# Side-chain chemistry of a minibinder against an SMI1/KNR4 family protein

An acidic surface poses a chemical problem for a binder: its carboxylates are well solvated, and whatever displaces their water must compensate for the loss. The site on this SMI1/KNR4 family protein combined many such groups with exposed loop backbone and several aromatic side chains. All structures and binding outcomes described here were computed, not measured.

Target sequence: MLKEYEVPETLQRLFQIDEQLKTKYGESFEFLGASLCFEEEGYDCTPDEAIVFLWTGADGDHFAFLTDGVTVDSLEDAPILFIQPMDFDDPYKPVARNLKEFLALYVQLKELYLFEWLPSYKTEEEFVQHYKDNFEDGILENEEEQKSVISAIEQHIQLPEIVGVFAYIQELKELFQQRLQDLQEKYVLD

Starting sequence of the 66-residue minibinder: MFLFRTFSPPGDGTLESNLAYLRAQYEEQLAALDDPAERRRLERHYRRVRRLVPFRLALRQARAAR

Each mutant was made from the best design so far, and its mutations were carried forward only if it ranked higher.

## F4S

With F4S introduced, predicted affinity fell sharply. Phe4, in the binder's N-terminal loop, had formed backbone hydrogen bonds with target Gly57 and Asp59, whereas serine only grazed them. Binder Leu3 and Thr6 also lost packing, suggesting that the large hydrophobic side chain had helped hold the loop in place.

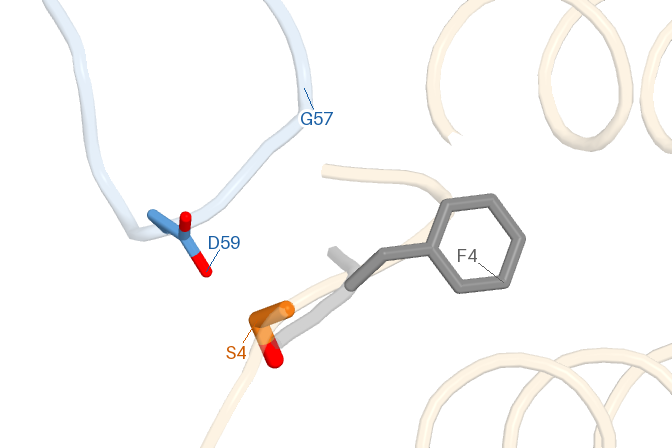
F4S beside target Gly57 and Asp59, with the old side chain in gray, the new one in orange and target residues in blue. These views use one predicted model apiece and draw its polar contacts as dashes; the text goes by what most predictions agree on, which may be fewer bonds.

## R40E

Mutant R40E showed essentially no change in predicted affinity. Arg40, in the binder's second helix, had formed a salt bridge with target Glu27, while glutamate found no lasting partner. That bridge appeared dispensable, although the mutation was not adopted.

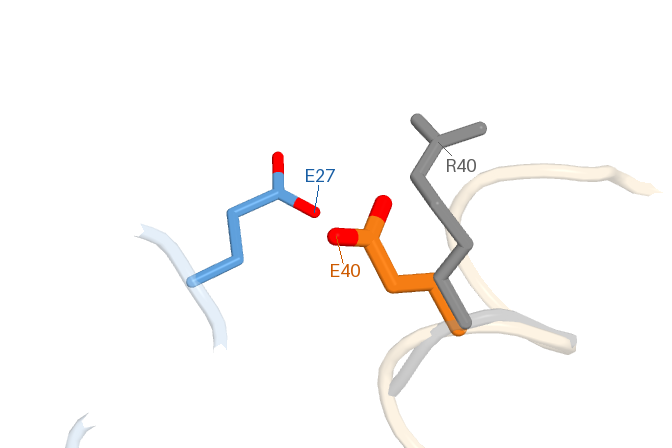
R40E near target Glu27, with the old binder laid onto the new pose.

## L3T and R48K

As a result of L3T and R48K, modelled affinity increased. In the binder's loop, Thr3 made lighter contact with target Gly57 than leucine had. In the second helix, Arg48 had engaged target Glu30, whereas Lys48 paired with target Glu111 and lay against Tyr113. The pose shifted, and binder Arg41 gained contacts with target Ser28, Phe29 and Glu145. Both mutations were carried forward, though neither could be credited alone.

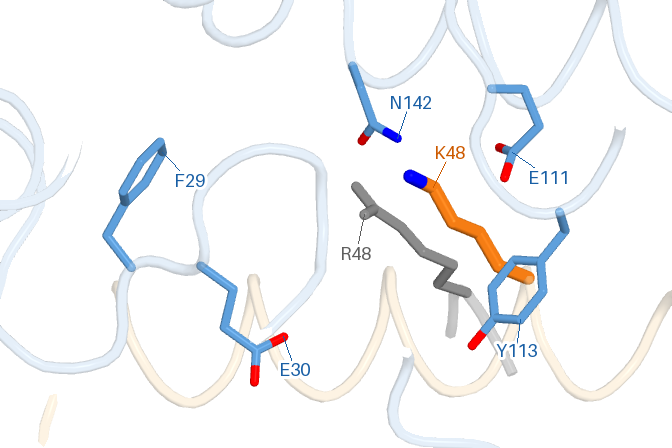
R48K among target Phe29, Glu30, Glu111, Tyr113 and Asn142.

## F2K

Against the best design so far, F2K lost heavily on predicted binding. Binder loop residue Phe2 had only brushed target Glu30 and Gly57, while lysine reached target Glu39 and Trp55. Binder Met1 lost its packing against Trp55, as did Thr6 against target Asp59, so the new salt bridge may have come at the expense of the loop's fit.

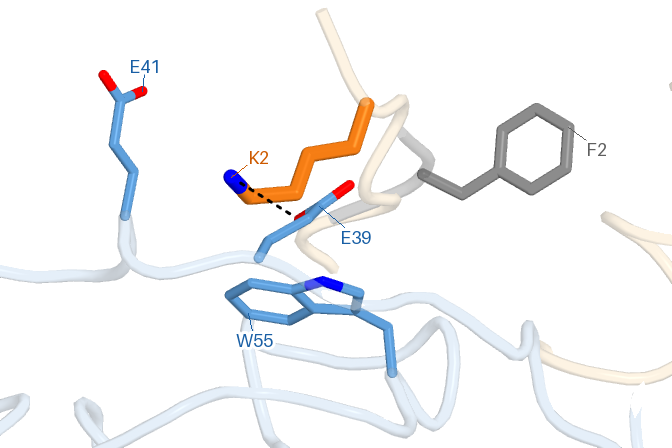
F2K near target Glu39, Glu41 and Trp55, with the old binder laid onto the new pose.

## L59R

The main effect of L59R was to strengthen the predicted interaction. Leu59, late in the binder's second helix, had lacked a persistent contact. Arginine formed salt bridges with target Asp87 and Glu116 and rested against Trp117, which apparently outweighed the nearby positive charge of target Lys93. The mutation was kept.

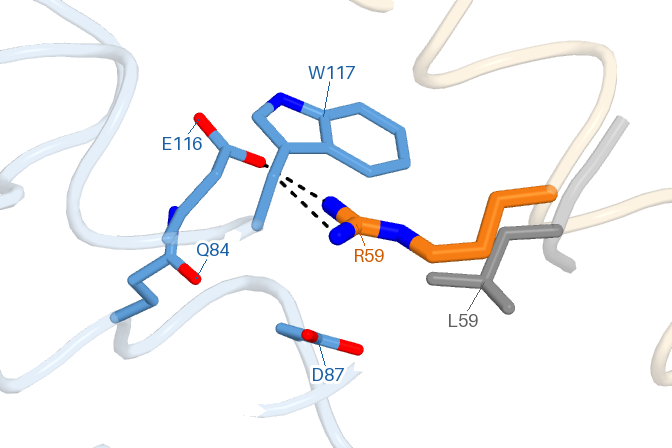
L59R among target Gln84, Asp87, Glu116 and Trp117.

## T6F

Predicted binding after T6F was far worse than that of the best design so far. Binder loop residue Thr6 had hydrogen-bonded to target Asp59 through both backbone and side chain. Phenylalanine kept the backbone bond and packed against target Ala58 and Asp59, but probably could not compensate for the missing hydroxyl.

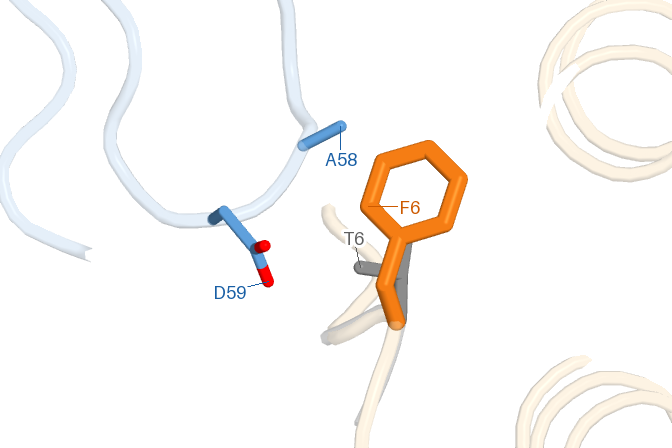
T6F beside target Ala58 and Asp59.

## R51M

With R51M introduced, computed affinity held steady. In the binder's second helix, Arg51 had paired with target Glu141 and lain against Asp137 and Gly138. Methionine contacted target Phe135 instead, perhaps an even exchange of charge pairing for hydrophobic packing.

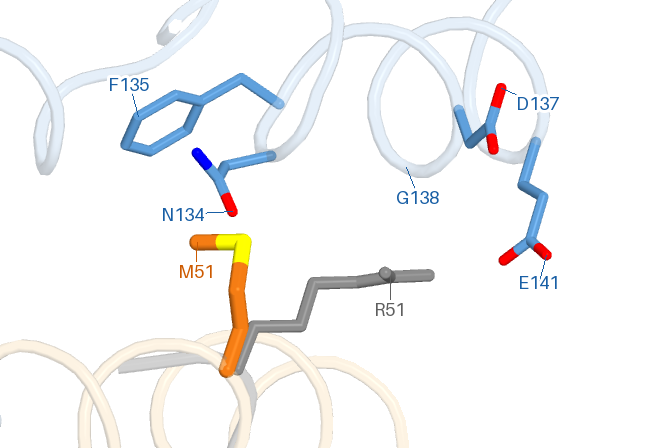
R51M among target Asn134, Phe135, Asp137, Gly138 and Glu141.

## R47K

Mutant R47K gave no appreciable change in modelled affinity. Arg47, in the binder's second helix, had made only glancing contact with target Glu141, and lysine made none that persisted, as might be expected at the rim of an interface.

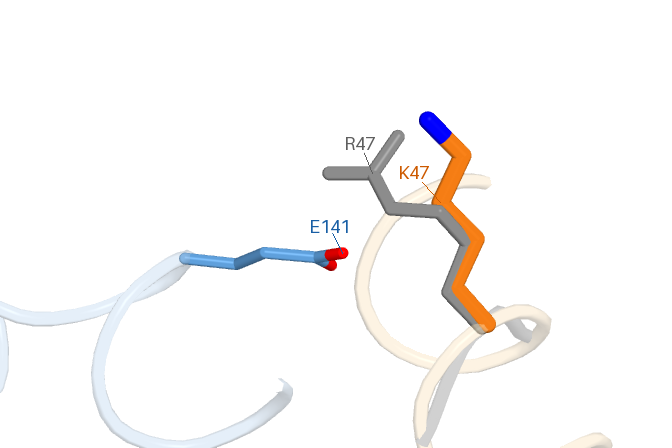
R47K near target Glu141.

## T6N

As a result of T6N, predicted affinity decreased steeply. Asparagine preserved the binder loop's backbone bond to target Asp59 but lost threonine's side-chain hydrogen bond and packing. Taken with T6F, this suggested that neither bulk nor polarity could replace a well-placed hydroxyl on a short, branched side chain.

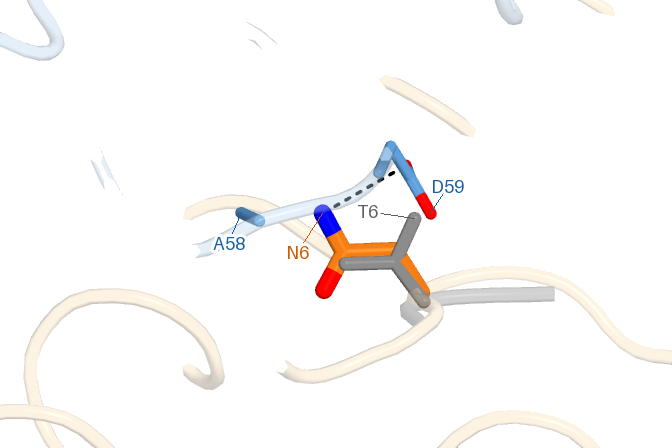
T6N beside target Ala58 and Asp59.

## R41Q

Against the best design so far, R41Q likely tied on predicted binding. Binder Arg41, in the second helix, had formed a salt bridge with target Glu30, whereas glutamine merely skimmed target Glu27. The arginine had changed partners in earlier mutants, consistent with a loose contact of little value.

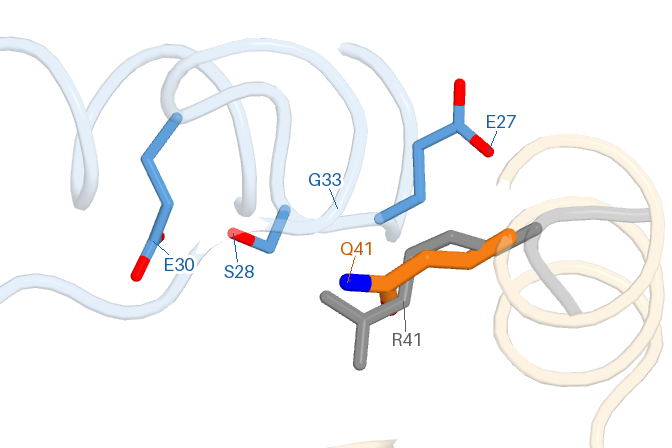
R41Q among target Glu27, Ser28, Glu30 and Gly33.

## R56E

The main effect of R56E was to weaken the modelled interaction. From the binder's second helix, Arg56 had bridged target Asp59, Asp61 and Glu116. Glutamate removed these salt bridges and placed a negative charge near Asp59 and Glu116. The pose shifted, plausibly because attraction had become repulsion.

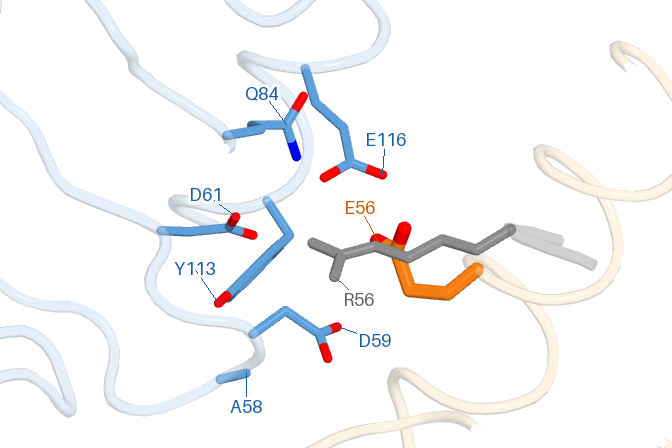
R56E among target Ala58, Asp59, Asp61, Gln84, Tyr113 and Glu116.

## R47L

Computed binding after R47L was on par with that of the best design so far. Like lysine, leucine gave up the faint contact with target Glu141, suggesting that this position on the binder's helix did not need a charge.

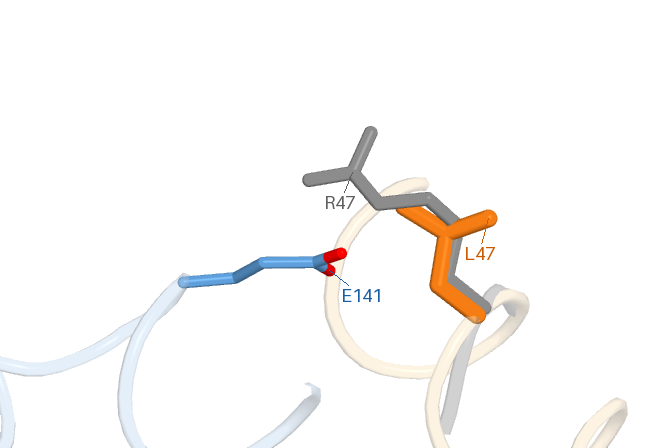
R47L near target Glu141.

## L52Q

With L52Q introduced, predicted affinity stayed about level. Leucine and glutamine both packed against target Tyr113 from the binder's second helix, so reaching the ring may have mattered more than being strictly nonpolar.

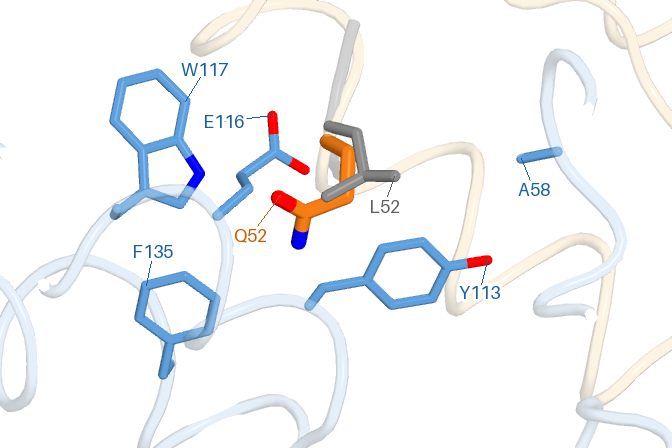
L52Q among target Ala58, Tyr113, Glu116, Trp117 and Phe135.

## F55Y

Mutant F55Y showed little change in computed affinity. Tyrosine retained the packing of binder Phe55, in the second helix, against target Trp117 and Asn134, and added a hydrogen bond to Asn134. That bond may simply have replaced one with water.

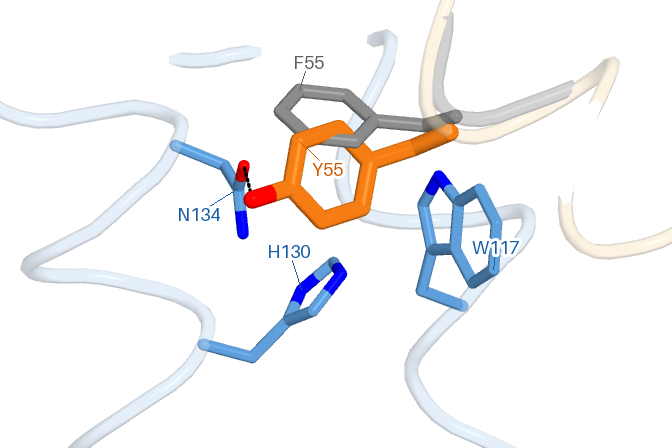
F55Y beside target Trp117, His130 and Asn134.

## F55L

As a result of F55L, predicted affinity increased, and the mutation was carried forward. Leucine met target Trp117 and Asn134 just as phenylalanine had, so the contacts did not explain the gain. A smaller aliphatic side chain possibly fitted more easily than either aromatic ring.

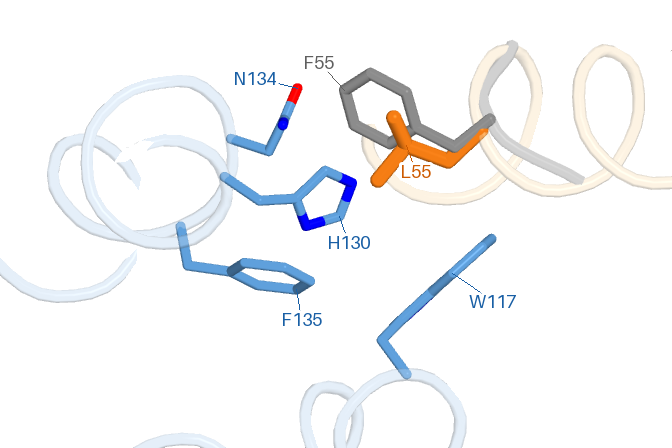
F55L beside target Trp117, His130, Asn134 and Phe135.

## F4L and Y21F

Against the best design so far, F4L with Y21F likely tied on modelled binding, and neither was kept. Binder Leu4 maintained the loop's backbone bonds with target Gly57 and Asp59, while position 21, in the binder's first helix, had no stable target contact before or after. Although F4L was not tested alone, the contrast with serine suggested that position 4 needed hydrophobic bulk more than a ring.

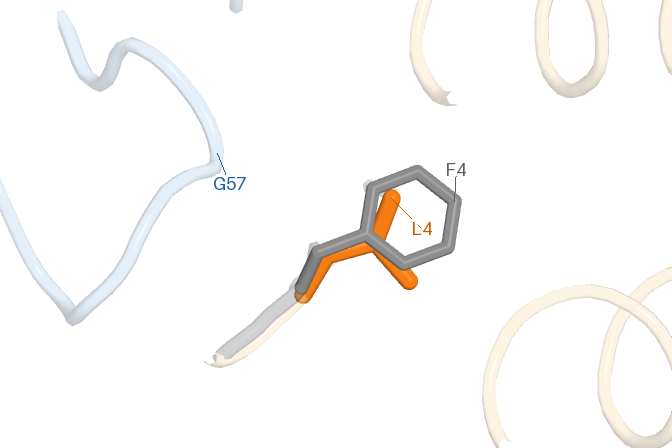
F4L beside target Gly57.

## V49Y

The main effect of V49Y was a weaker predicted interaction. Val49, in the binder's second helix, had sat against target Ala58. Tyrosine also reached target Gly57 and Tyr113 and hydrogen-bonded to the backbone of target Thr56. However, binder His45 lost its hydrogen bond to Gly57, and Thr3 its packing there, suggesting that the ring crowded its neighbours.

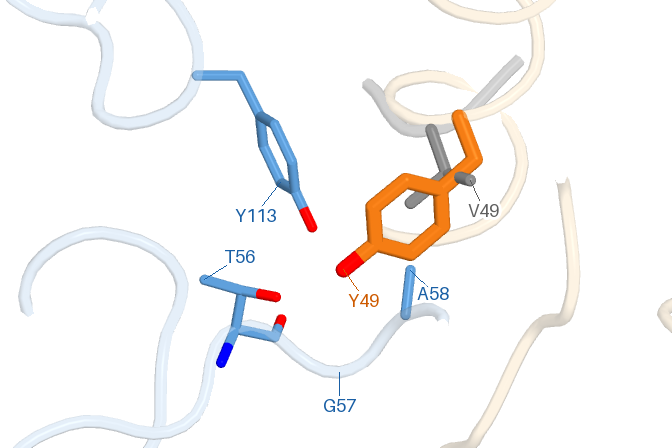
V49Y among target Thr56, Gly57, Ala58 and Tyr113.

## The design carrying L3T, R48K, F55L and L59R

The best design overall combined these four mutations. It ranked far above the start in predicted binding, and its interface was modelled with confidence.

Final sequence: MFTFRTFSPPGDGTLESNLAYLRAQYEEQLAALDDPAERRRLERHYRKVRRLVPLRLARRQARAAR

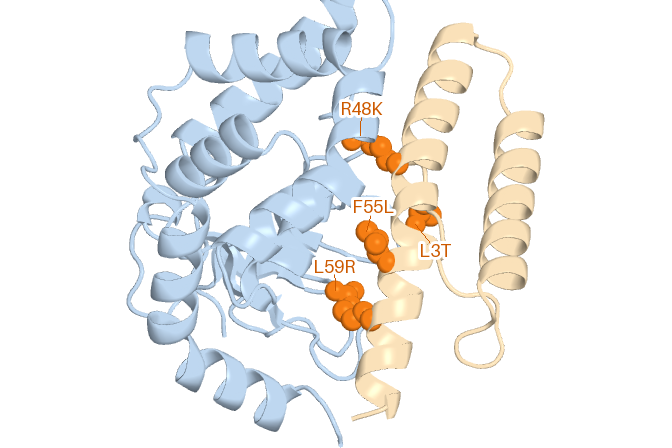
The final complex, with the target in pale blue, the binder in pale orange and side chains that differ from the start as orange spheres.

## What the target wanted from a binder

The predictions favored a binder loop held against target Gly57 and Asp59, with a large hydrophobic residue at position 4 and threonine at 6. Along the binder's second helix, they favored arginines at 56 and 59, facing target Asp59, Asp61, Asp87 and Glu116, together with compact valine at 49 and leucine at 55. Binder Thr3 and Lys48 were favored as a pair.

Binder positions 40, 41, 47, 51 and 52 tolerated the replacements tried, so salt bridges to a cluster of carboxylates appeared to matter more than isolated ones. The predictions disfavored lysine at 2, serine at 4, phenylalanine or asparagine at 6, tyrosine at 49 and glutamate at 56, even where these brought new contacts.